Biochemist: The target is the ribosomal silencing factor RsfS from Balneolaceae.

Target sequence: MSKNSSRANQQFNSVDENKTADSDKLIKVITDALIDKKAEDVTVLDVNELTTLADKLVICHAQTDVQIKAIADNVNKETKEQLGEKAWKEEGRETRRWVILDYVNVVVHIFKEELREYYALERMWNDAPSQKFEDQPNQQ

Starting minibinder: RRRRRRRILRETIERIISFIEKWYMKPDFAGGRNKNKDEDEDFRILVDHLLRMLKRAVERNGADEELFEELKEAIARAEEKRRERRRERR

Here is the predicted structure of the unmutated complex.
């Protein structure tokens, strides 16, 4: 039984292989941007072992159409400014009921509050490890 | 390893199909007919998104267009069932 020996004779270049290692950075920037605009019940689902569609799903909700737009805009702004990352695809932005920002390995879902519970996307992944993120006071 | 990834991909498709099928069993919004039109739009957006993600996943893990077509057929069937149930509720 052979283990895959690492071919990690590291050559630091801009090859896409390092982009997948940045999922933790992307999650940090995204969750901070969501909380900054008061997104509610920010939840990260680790779906890496359950599906090939993504590594993480980030799910949150907001109360108004204006807030949903503000949250989505802030996520776009902060991921581009801090990491040089743009969403691969965005869906539903014009509806402002359910906006999807797809960063490939991380997918962000922003719901109007009543629709999050009604559509129940999280139930598809109810066996995934989850982590909630809340507005934190200054770290001591 | 390739067979494990194919199994996970098929299991992913089964989760998606199950979720979509349950969608049509949900009660209508208390807000009336305009909410049904919004729900139809949201459903189409979700479906398009899932198909795009699946196509990307199939391409990254070695193409298996058979799985992609299976999902498209399941989605079309779920849409038909949803239209039938809405007619029955009238």
């Amino acid at each position: 039984m052979s283990k895959n020996s690492s071919r990690a004779n590291q050559q630091f270049n801009s090859v896409d292989e390092n982009k997948t290692a940045d999922s933790d950075k992307l999650i940090k920037v995204i969750t901070d941007a969501l909380i900054d605009k008061k997104a509610e019940d920010v939840t990260v689902l680790d779906v890496n072992e359950l599906t090939t569609l993504a590594d993480k799903l980030v799910i949150c909700h907001a109360q108004t159409d204006v807030q949903i737009k503000a949250i989505a805009d802030n996520v776009n702004k902060e991921t581009k400014e801090q990491l040089g990352e743009k969403a691969w695809k965005e869906e539903g932005r014009e509806t402002r009921r359910w906006v999807i920002l797809d960063y490939v390995n991380v997918v962000v879902h922003i719901f109007k509050e009543e629709l999050r519970e009604y559509y129940a996307l999280e139930r598809m992944w109810n066996d995934a490890p989850s982590q909630k993120f809340e507005d934190q006071p200054n770290q001591q | 390893r390739r067979r494990r990834r194919r199994r996970i991909l098929r299991e992913t498709i089964e989760r998606i199909i199950s979720f979509i099928e349950k969608w049509y069993m949900k009660p209508d919004f208390a807000g009336g007919r305009n909410k049904n039109k919004d729900e139809d739009e949201d459903f189409r957006i979700l479906v398009d998104h899932l198909l795009r993600m699946l196509k990307r996943a199939v391409e990254r893990n070695g193409a298996d267009e058979e799985l992609f077509e299976e999902l498209k057929e399941a989605i079309a069937r779920a849409e038909e069932k949803r239209r039938e149930r809405r007619r029955e509720r009238r």

Structural biologist: All structures and effects on binding here are computed, not measured, and reflect how a structure prediction model scores the interface.

Biochemist: What do R4H, R56Y and R60V do to the binder?

Structural biologist: Together they are predicted to be neutral, so the starting design remains the current lead. His4 loses the salt bridge to target Glu49. Tyr56 gives up target Trp88, Val104 and Asp102 and lies against target Phe12 instead, while Val60 makes no lasting contact. Binder Ile16 picks up target Met124, so gains may offset losses.

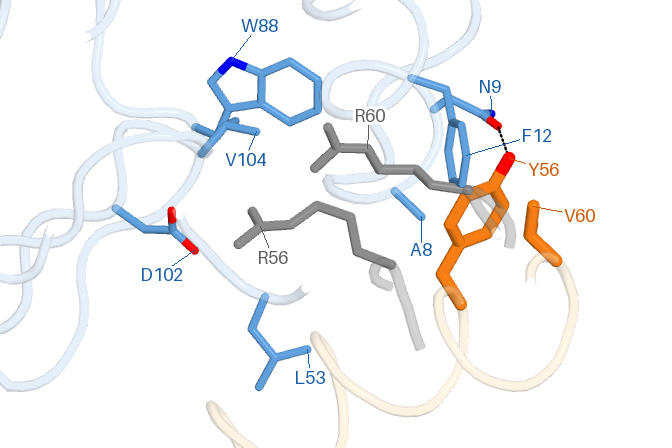
R56Y and R60V near target Phe12, Trp88, Asp102 and Val104, with old side chains gray, new ones orange and target residues blue. Each close-up shows one of several predicted models, with close polar atoms joined by dashes; a bond that most other predictions lack is treated as absent in the text.

Biochemist: And D42S, in the second helix?

Structural biologist: It ranks worse. Binder Asp42 forms a salt bridge with target Arg97 and a hydrogen bond with target Tyr119. Serine touches target Trp98 and Tyr119 but makes neither bond, and binder Glu41 also loses its bridge to that arginine. The negative charge appears to organize this patch.

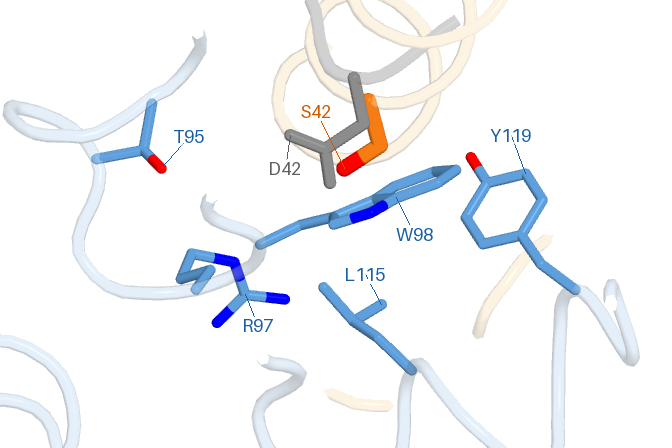
D42S near target Arg97, Trp98 and Tyr119.

Biochemist: How about P27L, I45M and L46I?

Structural biologist: This mutant is superior by the score and becomes the current lead. Binder Ile45 touches target Glu91 and Gly92, whereas the longer, flexible methionine keeps Glu91 and reaches the hydrophobic Trp98 and Ile100. Ile46 still rests on target Trp98, and Leu27 loses a backbone hydrogen bond to target Tyr118. Better hydrophobic packing is a plausible cause, though no single mutation can take the credit.

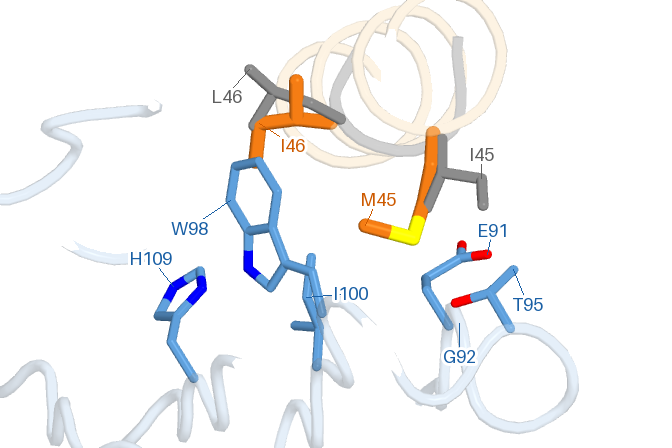
I45M and L46I near target Glu91, Trp98 and Ile100.

Biochemist: What happens with T12I, I16F and E39L?

Structural biologist: They score below the current lead. Ile12 and Leu39 keep their packing, but cannot make the hydrogen bonds that binder Thr12 makes to target Thr51 and binder Glu39 to target Tyr118. Phe16 only grazes target Met124. Polar bonds seem to be surrendered for little in return.

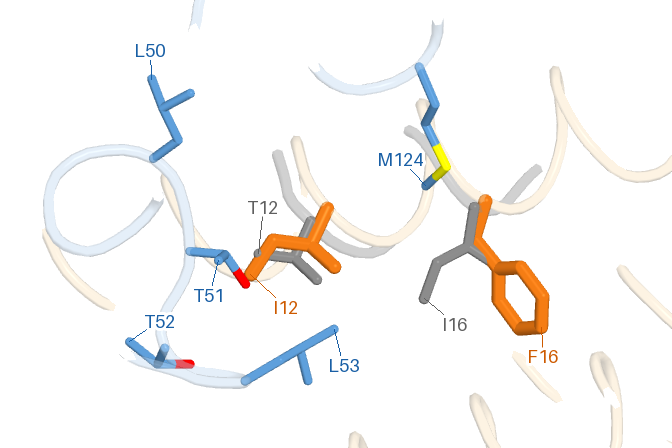
T12I and I16F near target Thr51, Leu53 and Met124.

Biochemist: And T12D with W23M and D38L?

Structural biologist: They rank about level, so the current lead stands. Asp12 adds hydrogen bonding to target Thr52, and Met23 covers target Trp98 and Tyr119 as tryptophan does. Leu38 trades the salt bridge with target Arg97 for nonpolar contact with target Trp98, Leu115 and Tyr119. These shifts may cancel out.

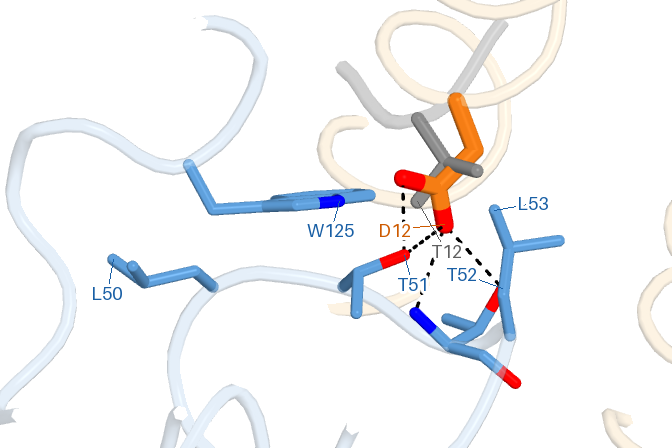
T12D near target Thr51, Thr52 and Leu53.

Biochemist: What about D38Q, I46T and H49Y?

Structural biologist: The calculation strongly disfavors them, and the binder cannot be placed reliably. In the current lead, Asp38 pairs with target Arg97, Ile46 sits on target Trp98, and His49 lies against target Ile100 while hydrogen bonding to target Asp102. Lost charge, lost hydrophobic surface or a bulkier ring could each be responsible.

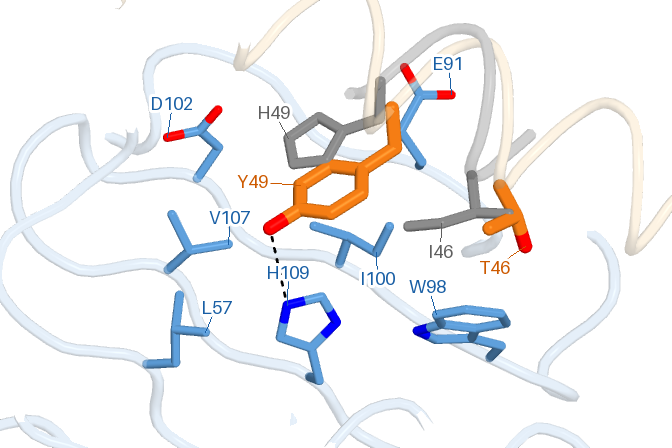
H49Y and I46T near target Trp98, Ile100 and Asp102.

Biochemist: How do R15F, F19L and L54Y fare?

Structural biologist: They score far below the current lead, with no trustworthy arrangement of the complex. Binder Arg15 normally bridges to target Asp127 and hydrogen bonds to the target's Met124 backbone, which a phenylalanine side chain cannot do. Leu19 offers less surface than the ring that covers target Leu121 and Met124, and Tyr54 might crowd target Leu53. Their effects cannot be separated.

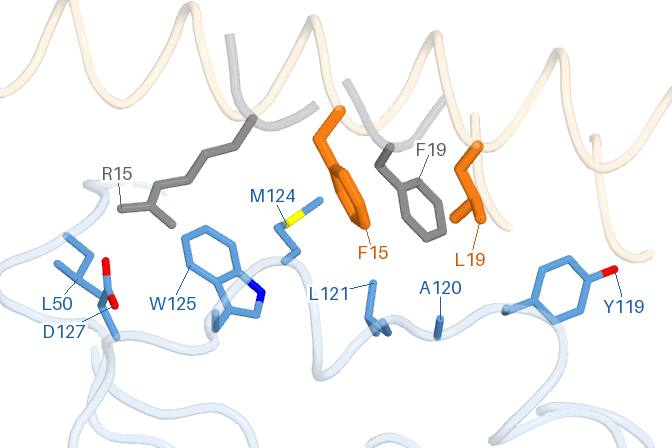
R15F and F19L near target Leu121, Met124 and Asp127.

Biochemist: What does T12D do alone?

Structural biologist: It is predicted to be deleterious, despite keeping the hydrogen bond to target Thr51 and adding bonds to target Thr52. Stripping water from a charge beside target Leu53 may cost more than those bonds repay. If so, W23M, D38L or both mask that cost in the earlier combination.

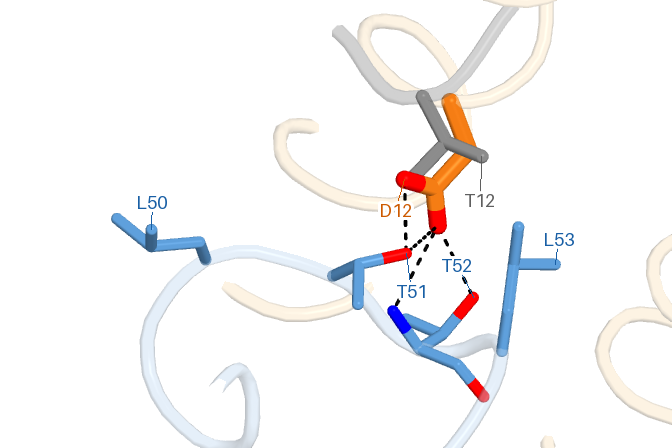
T12D beside target Leu50, Thr51, Thr52 and Leu53.

Biochemist: And K26R, D38S and M45F?

Structural biologist: That mutant is inferior by the score. Arg26 preserves the hydrogen bond to the target's Tyr118 backbone, and Phe45 covers methionine's patch plus target Gly92. However, Ser38 only brushes target Arg97, binder Glu41 loses its bridge there, and binder His49 loses its hydrogen bond to target Asp102. The thinner polar network may explain the drop.

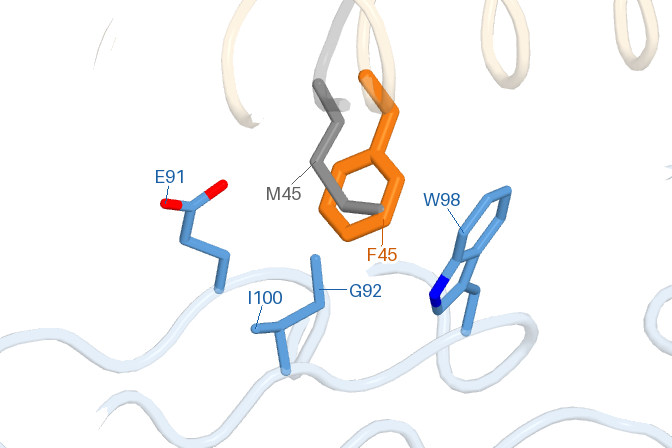
M45F near target Glu91, Gly92, Trp98 and Ile100.

Biochemist: What about E39K, M53F and R56Y?

Structural biologist: They rank far worse, and the binder's position becomes uncertain. The mutations reverse a charge beside target Tyr118, put a rigid ring where methionine meets target Leu53, and remove the bridge to target Asp102. R56Y also appears in a neutral mutant, which casts suspicion on the other two, although the background differs.

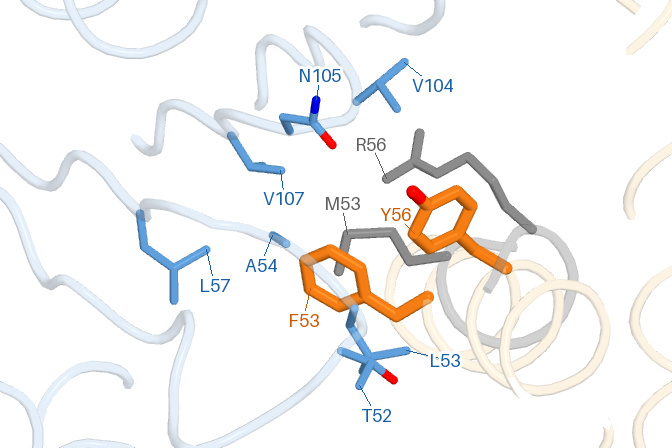
M53F and R56Y near target Leu53, Val104 and Val107.

Biochemist: And E41Q, R52H and R56L?

Structural biologist: The calculation disfavors them. Gln41 reduces a salt bridge with target Arg97 to a hydrogen bond. His52 and Leu56 still touch target Trp88, but lose the arginines' bridges to target Glu91 and Asp102. Arginine seems to suit this surface because its long stem packs while its tip pairs with an acid.

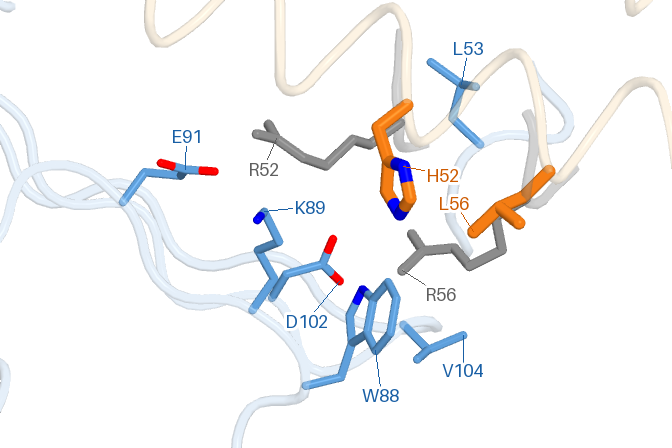
R52H and R56L near target Trp88, Glu91 and Asp102.

Biochemist: What does A74R do, in the third helix?

Structural biologist: It scores above the current lead and takes its place. Neither alanine nor arginine makes steady contact with the target, so the contacts do not explain the gain.

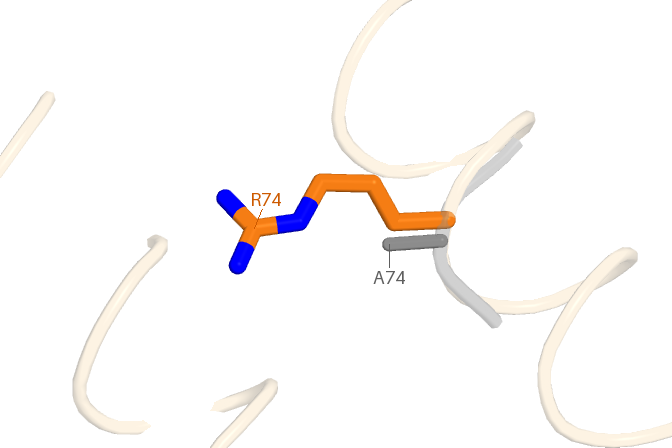
A74R, with no target residue close enough to be drawn.

Biochemist: And D42R?

Structural biologist: It is far inferior by the score. Arg42 still hydrogen bonds to target Tyr119, but puts a positive charge beside target Arg97, and binder Asp38 loses its packing and backbone hydrogen bond there. Repulsion would explain why reversing the charge costs more than removing it with serine.

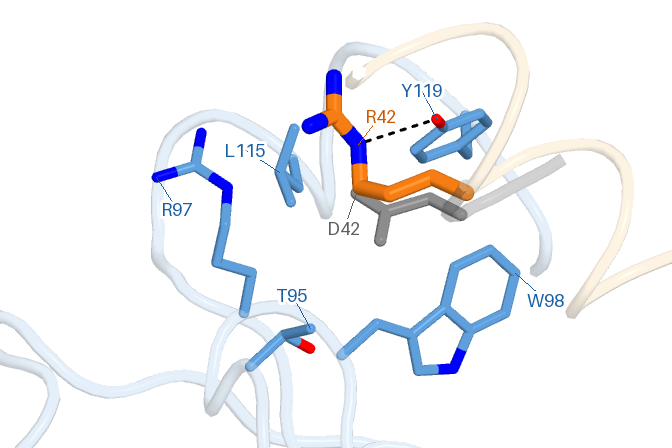
D42R near target Arg97, Leu115 and Tyr119.

Biochemist: How about I8R, M53Q and A63L?

Structural biologist: They are predicted to be beneficial and are carried into the current lead. Binder Ile8 simply rests on target Thr51, whereas arginine bridges to target Glu49 and hydrogen bonds to the target's Asn48 backbone. Gln53 keeps the contact with target Leu53, Leu63 has no steady partner, and binder Arg5 now meets target Thr52. The new polar contacts are a likely cause, but I8R is not tested alone.

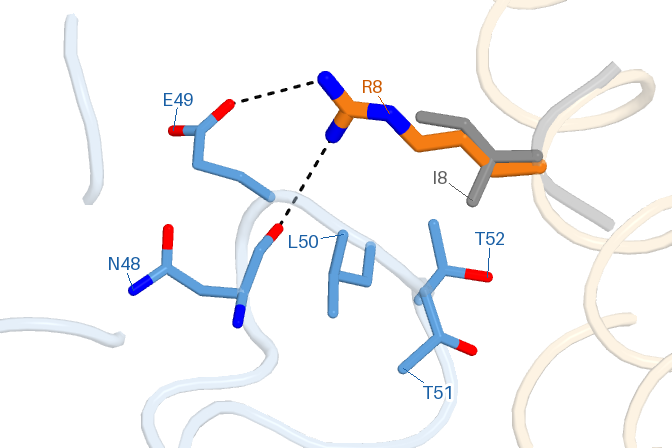
I8R near target Asn48, Glu49 and Thr51.

Biochemist: What happens with K26E, E41R and N61L?

Structural biologist: The mutant ranks worse. Glu26 loses lysine's packing and hydrogen bond at target Tyr118. Arg41 touches target Thr95 in place of the salt bridge to target Arg97, and position 61 only skims target Thr52 either way. Either charge reversal could account for the decline.

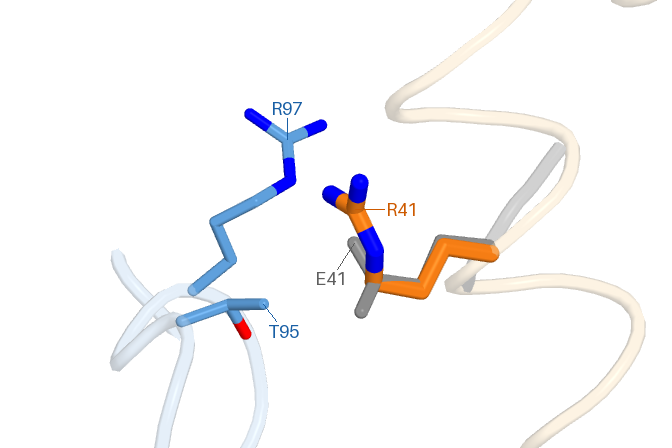
E41R near target Thr95 and Arg97.

Biochemist: And R3E, K22R and D38L?

Structural biologist: They are neutral by the score and are not kept. Position 3 has no steady target contact, and Arg22 gains packing against target Arg123 despite their like charges. Leu38 lies against target Thr95 and Arg97, while the salt bridges from binder positions 38 and 41 disappear. As before, packing may substitute for charge at position 38.

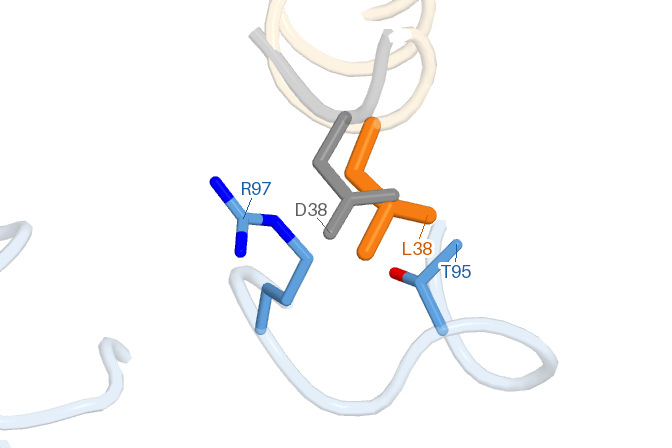
D38L near target Thr95 and Arg97.

Biochemist: Which design ranks best overall?

Structural biologist: The one carrying I8R, P27L, I45M, L46I, M53Q, A63L and A74R. It scores far above the start, and its interface is predicted with confidence.

Final sequence: RRRRRRRRLRETIERIISFIEKWYMKLDFAGGRNKNKDEDEDFRMIVDHLLRQLKRAVERNGLDEELFEELKERIARAEEKRRERRRERR

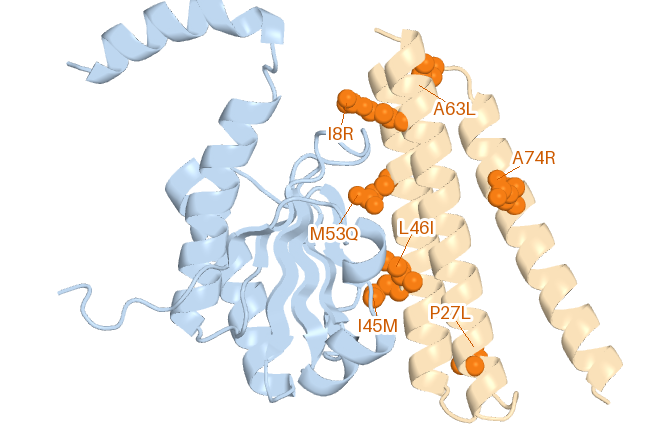
The whole final complex, with the target pale blue, the binder pale orange and side chains that differ from the start as orange spheres.

Biochemist: So what does this target want from a binder?

Structural biologist: The predictions favor two helices with hydrophobic contacts flanked by matched charges. The clearest preference is an acid at binder position 42, facing target Arg97 and Tyr119. Binder Asp38 and Glu41 support it, though leucine appears tolerable at 38. Threonine is preferred over aspartate at binder position 12, beside target Thr51.

The other evidence comes from combined mutations. It favors binder Met45 and Ile46 on target Trp98, His49 by target Ile100, and Phe19 on target Leu121 and Met124. Binder arginines at 8, 15, 52 and 56 pair with target Glu49, Asp127, Glu91 and Asp102, respectively, while binder Lys26 and Glu39 hydrogen bond to target Tyr118.

The calculations argue against positive charge facing target Arg97, against trading polar bonds for side chains that add no packing, and, more tentatively, against bulky aromatic rings at binder positions 49, 53 and 54.